The target was the CATRA-Associated Small Protein domain-containing protein from Streptomyces.

Target sequence: MPYDDEEIRQEAVELLSAIHTWRLTSEGWSEVERHLDALSAAAKKNDPIEVKRATNRLEDAVATWRTPPPRSLSDDRPEPTTAPPPVLERKGVVVHELGSRDDSAPDRPDER

Starting minibinder sequence: SNYPPQESAEMISRLRYQISLVEDALRKIEAGEESEEWRAYLEEYLEDYQSVLRRLERERAAA

A model of the two together, with the target as the first chain:
Amino acid sequence: MPYDDEEIRQEAVELLSAIHTWRLTSEGWSEVERHLDALSAAAKKNDPIEVKRATNRLEDAVATWRTPPPRSLSDDRPEPTTAPPPVLERKGVVVHELGSRDDSAPDRPDER
Amino acid sequence: SNYPPQESAEMISRLRYQISLVEDALRKIEAGEESEEWRAYLEEYLEDYQSVLRRLERERAAA
């Protein structure tokens, strides 16, 4: 089967399913929010190239901004946190948009 | 890659710093100076950092 839009969207959803495991600084969560916005825009436009790009950039941001907790009193690095509530809300919307590509099947009017 | 050169350089610098922190912590665990419970967590971080770092450095060198 050639690689297609559904596989790209599924990869994005699988990445987002691990959001509860991410521990980032507040700056890192700001980066995640920007990438969630890019994912949302790409999903709404059915633009699989942009979904793939935004997913790759989100994955890199998570890896770059993941921070082990400070391990000594002299370590003044900011403590990383779990996802803030606004990020979790945004993630839920984006996962729905990625999984609800129903503009390709107009014969299901009662799905919502 | 799809990053501006300034952003890529900053990411590389941050990843190298994070790697050094994790490697120091893993050495302390090997020496019995830190709890073993952190090992798997730190190794996951290290693998992720190194994966991204190698790709960014490869792309930079190929430019």

All structures and binding changes here came from computational prediction, not from measurement.

The first design carried W38->R, and predicted binding was essentially unchanged. In the binder's second helix, W38 had rested against target P69 and R71, whereas the arginine made a hydrogen bond to the backbone of P69. Elsewhere, binder M11 gained contact with target D60, and binder E44 lost its salt bridge to target R66. These changes may have balanced out. The starting sequence remained the reference, the best design so far and the parent of the next.

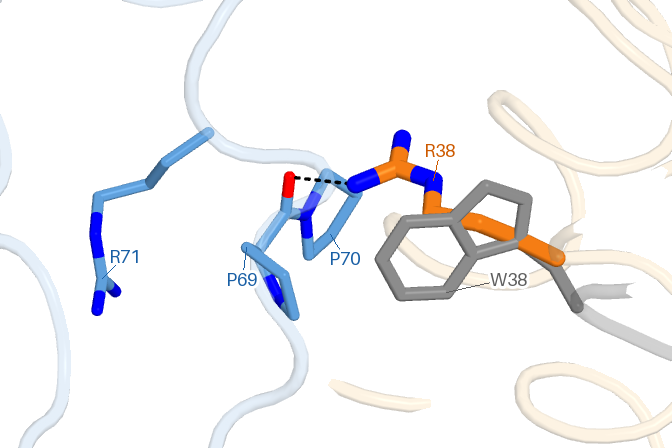
W38->R beside target P69, P70 and R71, with the old side chain in gray, the new one in orange and target residues in blue. The close-ups each come from a single predicted structure, whose polar contacts are dashed; the text counts only contacts that most of the models share.

With E34->K, predicted binding was far weaker. Binder E34, in the loop between the helices, had formed a salt bridge with target R71. The variant could not be placed confidently on the target, so its contacts are unknown, but reversing the charge probably turned an attraction into a repulsion.

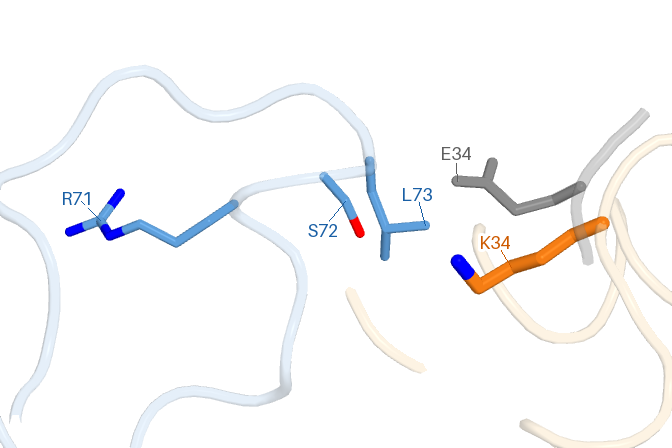
E34->K with target R71, S72 and L73.

The double substitution V22->M/E44->Y underperformed badly in silico. Binder V22, in the first helix, had only grazed target P68, while E44, in the second, had paired with target R66. No reliable complex emerged. Crowding by the longer methionine and replacement of an acid by a bulky ring were both plausible causes, and this design could not separate them.

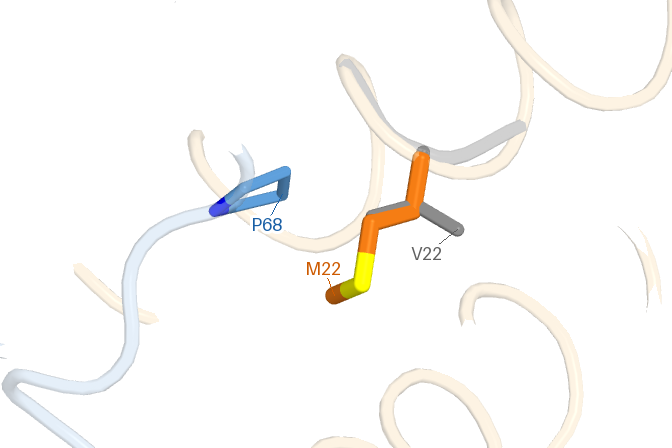
V22->M near target P68, with the variant superimposed on the reference pose.

N2->Y ranked about level with the reference and was not kept. This residue, in the binder's N-terminal loop, made a backbone hydrogen bond to target R57 both before and after the change. A main-chain contact can be fairly indifferent to the side chain, which may explain the tolerance.

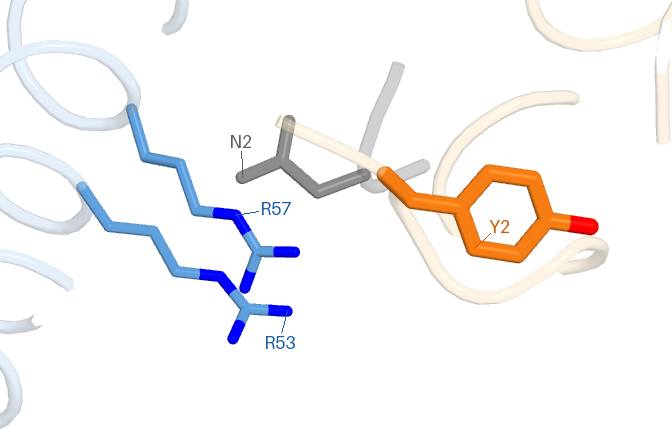
N2->Y alongside target R53 and R57.

By the model, E34->R/E44->Q was less likely to bind. It removed the binder acids that had paired with target R71 and R66, and no trustworthy binding mode was found. Making the binder more positive opposite this arginine-rich loop was probably unfavorable, although neither substitution could be blamed individually.

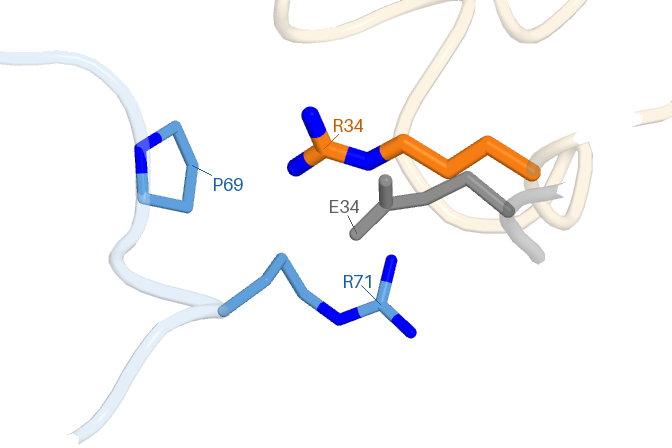
E34->R with target P69 and R71.

L15->M was predicted to impair binding. In the first helix, binder L15 had lain against target T64, and the methionine met A63 instead. Binder W38 also shifted from target R71 to P70, and binder M11 picked up target D60. Since both side chains are hydrophobic, the result suggested that the branched shape of leucine suited this spot better than a flexible, unbranched one.

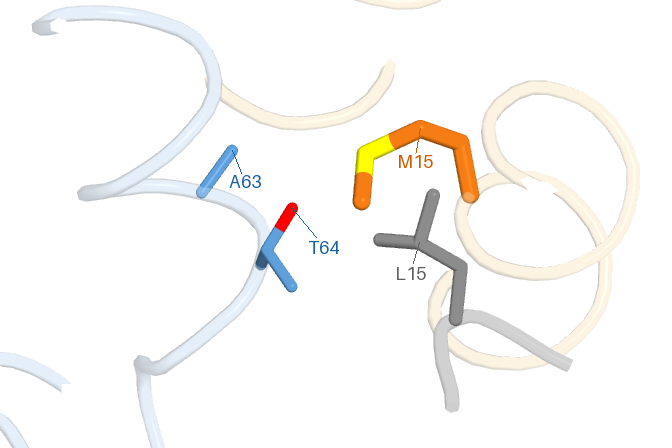
L15->M next to target A63 and T64.

At the same position, L15->K ranked far worse than the reference. The model found no convincing arrangement for the complex. Where leucine had covered target T64, a lysine would probably have had to bury part of its charge, a higher price than the change of shape that methionine brought.

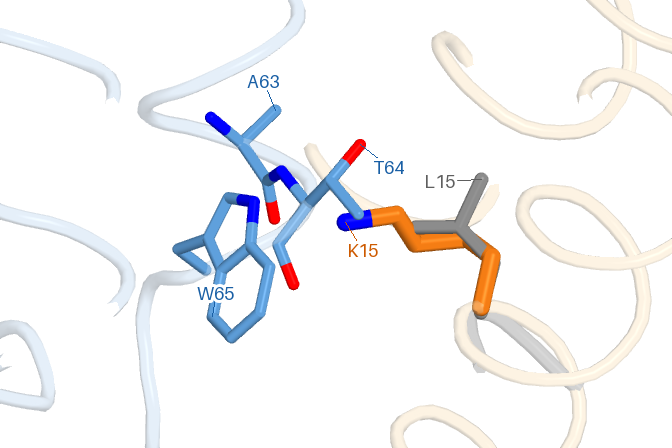
L15->K overlaid on the reference pose, with target A63, T64 and W65.

Predicted binding was much weaker for Q18->W/E44->Y. From the first helix, binder Q18 had hydrogen-bonded to the backbone of target R66 and to T67. Tryptophan is much larger and cannot both donate and accept as an amide does, while the tyrosine removed an acidic partner of target R66. The variant had no dependable pose, and because E44->Y had also been in an earlier losing pair, the loss could not be assigned to position 18.

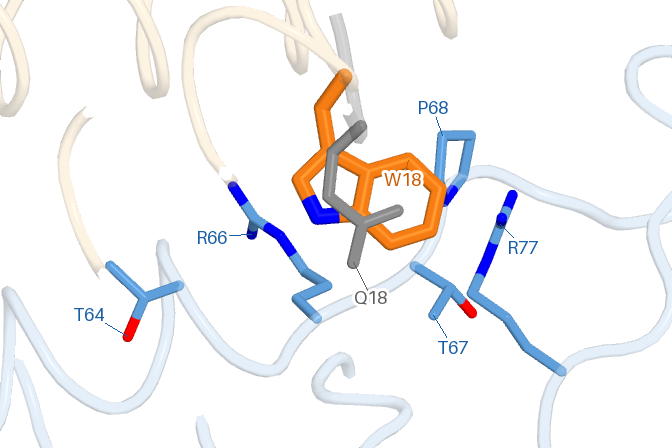
Q18->W among target T64, R66, T67, P68 and R77.

The next design, Y45->H, underperformed in silico. The ring of binder Y45, in the second helix, had lain along target R66, T67 and P68. Histidine is smaller and more polar and may have covered that stretch of loop poorly, though its placement was too uncertain to show this.

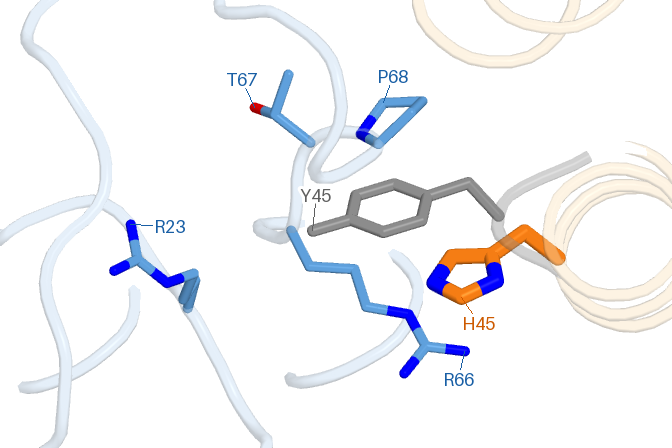
Y45->H with target R23, R66, T67 and P68.

One helical turn along, Y49->T ranked worse. Binder Y49 had packed against target A63 and R66 and hydrogen-bonded to the R66 backbone, whereas threonine kept no consistent contact, presumably being too short. Binder E44 also lost its bridge to target R66. New packing of binder M11 on target D60, and of binder L15 on target A63, apparently did not compensate.

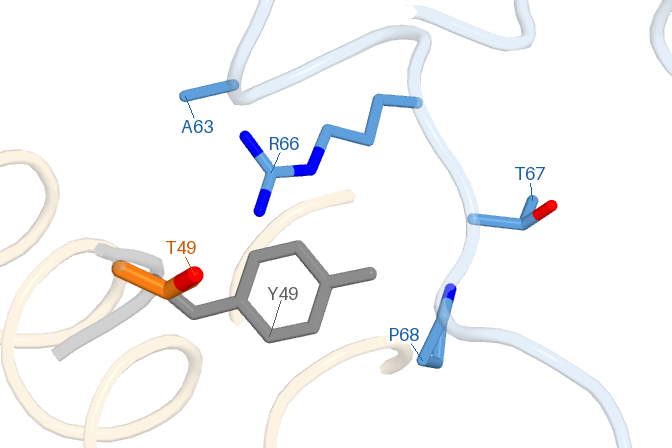
Y49->T facing target A63, R66, T67 and P68.

Y49->K made the binder much less likely to bind, by the model, and left its position on the target unresolved. Like threonine, lysine gave up the ring that had rested on target A63 and R66. It also brought a positive charge toward that arginine, which could account for the larger penalty.

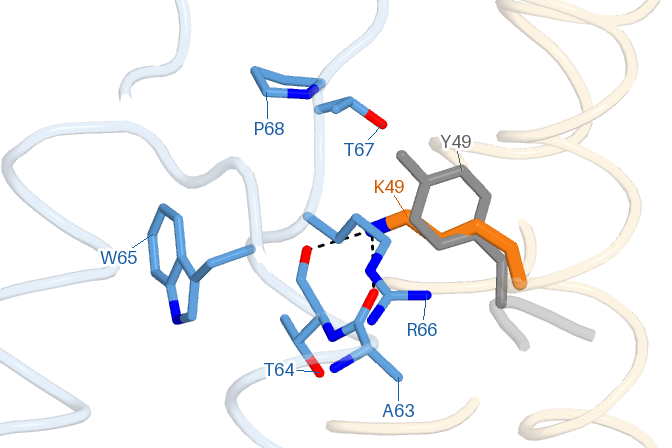
Y49->K beside the target segment from A63 to P68.

For M11->Q, predicted binding was weaker. Binder M11, in the first helix, had joined R14 and L15 in packing around target T64. The variant gave no reliable contacts to inspect, but glutamine is close to methionine in length, so its polarity was the likelier problem.

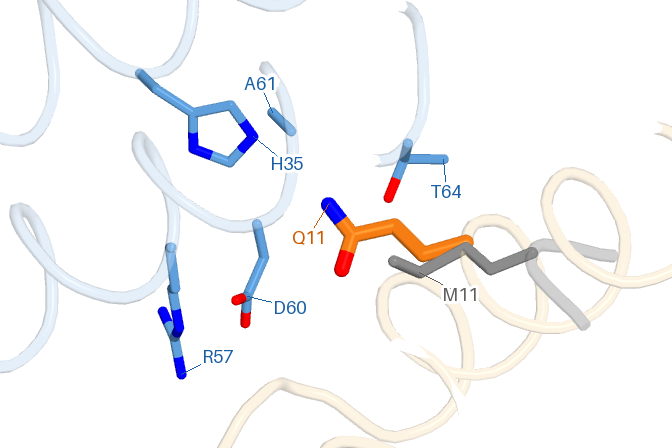
M11->Q with target H35, R57, D60, A61 and T64.

D48->Q ranked worse than the reference. Binder D48, in the second helix, had formed a salt bridge with target R66. Glutamine still hydrogen-bonded to that arginine and also touched target A63, while binder M11 gained target D60. The decline despite those contacts suggested that the negative charge itself mattered here.

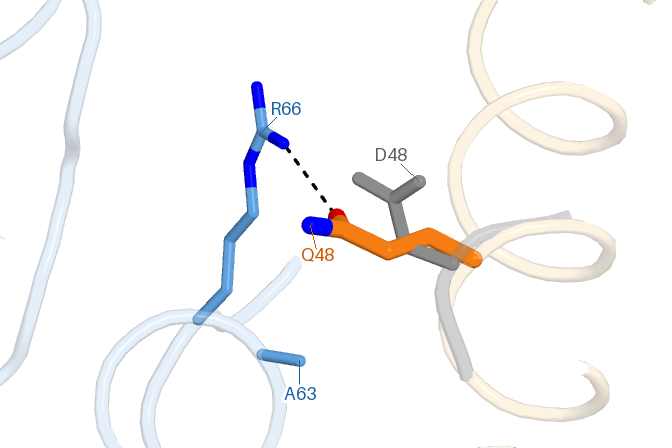
D48->Q near target A63 and R66.

R14->K outperformed the reference by a wide margin in silico. In the first helix, the lysine lay against target T64 and W65, just as the arginine had. Binder M11 gained target D60 and binder E44 lost target R66, but the same shifts had accompanied W38->R without benefit, so the contacts did not explain the gain. The slimmer lysine may simply have fitted more easily. This design became the reference.

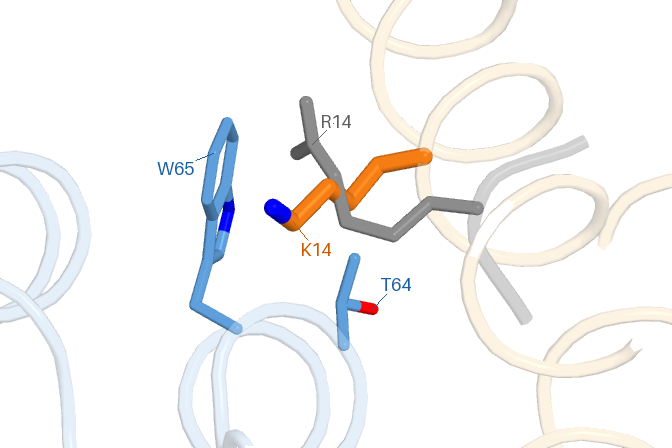
R14->K against target T64 and W65.

On that background, Y45->F/V52->L was predicted to improve binding. Binder F45 kept the tyrosine's contacts with target R66, T67 and P68, suggesting that the hydroxyl was dispensable. Further along the second helix, V52 had only brushed target D60, A63 and T64, whereas the longer leucine settled onto A63 and T64. Binder Q18 also recovered the hydrogen bond to target T67 seen in the starting complex. Fuller packing at position 52 was a reasonable explanation, but neither substitution was tested alone. Both passed into the new reference.

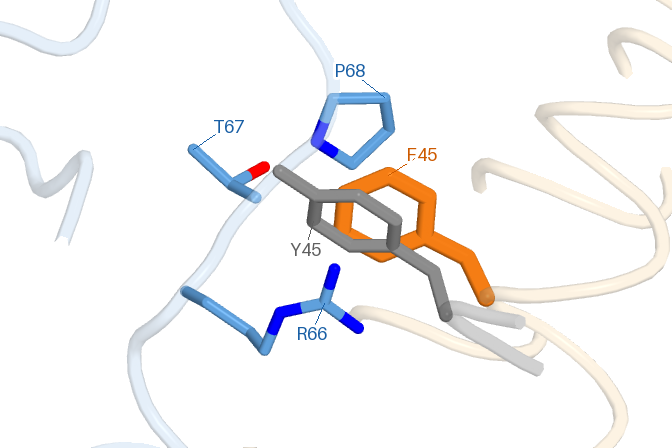
Y45->F along target R66, T67 and P68.

With K14->R/D48->R, the design ranked far worse. In the reference, binder K14 now formed a salt bridge with target E27 besides touching T64 and W65, and binder D48 paired with target R66. The variant could not be positioned with confidence. It undid a favorable substitution and put a positive charge where even neutral glutamine had been costly, so both changes may have contributed.

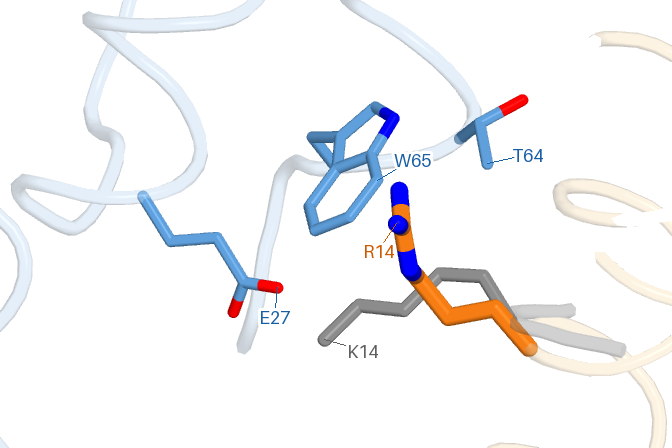
K14->R mapped onto the reference pose, with target E27, T64 and W65.

Y41->E gave stronger predicted binding. In the second helix, binder Y41 had leaned on target P69, and the glutamate formed a salt bridge with target R71 instead. Binder E34 lost its own bridge to that arginine, binder W38 lost contact with target P69, and binder M11 with target T64. An acid anchored on a helix may have been a steadier partner for the arginine than one on a loop. The substitution was carried forward into the reference.

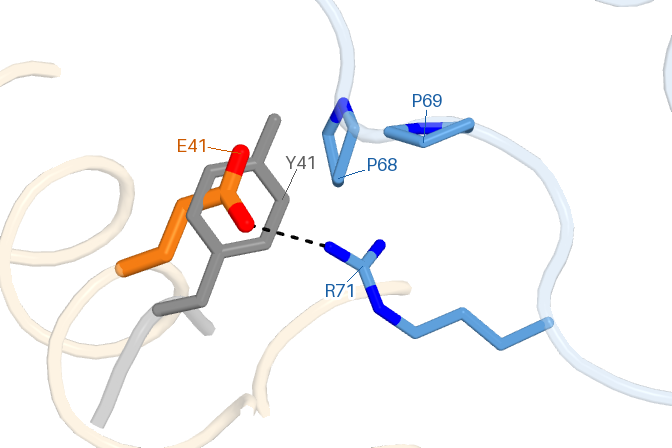
Y41->E with target P68, P69 and R71.

L15->H was predicted to impair binding severely. Binder L15 had still been resting on target T64, and with histidine there the model settled on no credible complex. Together with the methionine and lysine results, this pointed to a snug, nonpolar site that was sensitive to shape and more so to polarity.

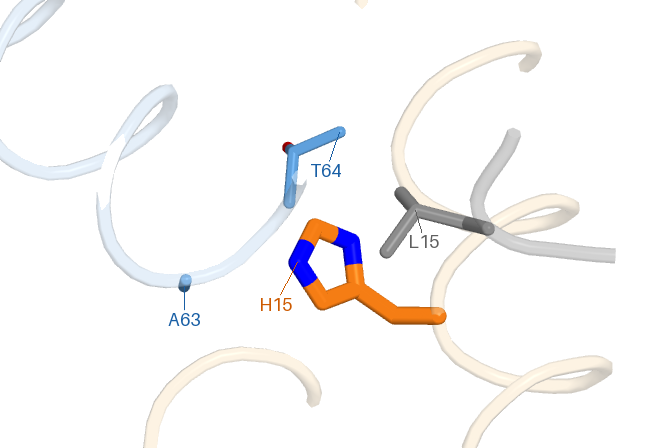
L15->H beside target A63 and T64.

E41->D left predicted binding about the same, and the reference kept its glutamate. Aspartate, shorter by one methylene, lost the salt bridge to target R71 and made no persistent contact in its place. The bridge alone therefore seemed insufficient to explain the benefit of Y41->E. Negative charge near the target's basic loop, or removal of the tyrosine, may have mattered more.

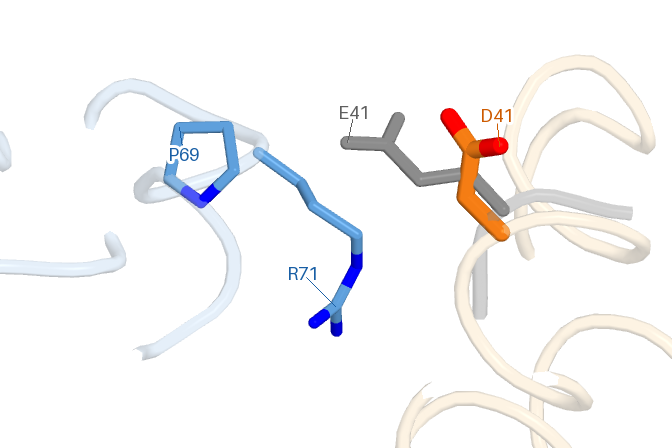
E41->D near target P69 and R71.

The best design overall carried R14->K/Y41->E/Y45->F/V52->L. It ranked far better than the start, and its interface was predicted with confidence.

Its sequence: SNYPPQESAEMISKLRYQISLVEDALRKIEAGEESEEWRAELEEFLEDYQSLLRRLERERAAA

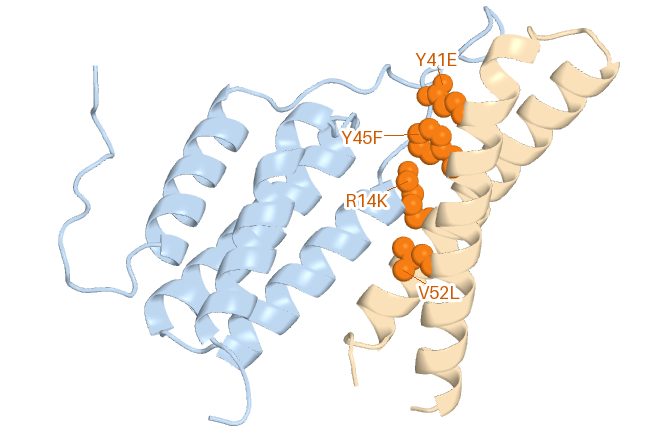
The whole final complex, with the target in pale blue, the binder in pale orange and the side chains that differ from the start as orange spheres.

Taken together, the predictions favored a binder that covered target A63 and T64 and the following loop with well-fitted, largely nonpolar side chains. On the binder, that meant leucine at 15, methionine rather than glutamine at 11, and F45 with L52, a pair assessed only together. Lysine was strongly preferred to arginine at 14, beside target T64, W65 and E27. Binder Y49 and Q18 supplied hydrogen bonds to the target backbone, with clearer evidence for keeping the tyrosine, since Q18 was never changed alone.

Around that center, the model favored acids facing the target's arginines: binder D48 for target R66, and either glutamate or aspartate at binder position 41, near target R71. Binder positions 2 and 38 each tolerated the one replacement tried. Binder Y3 and R55 on target D60, E7 on target R34, L21 on target R77 and L42 on target P68 also contributed contacts but were never varied. The changes to avoid, by these predictions, were positive charge at binder positions 34 and 49, loss of the acid at 48, polar side chains at 11 and 15, and smaller polar residues in place of the rings at 45 and 49.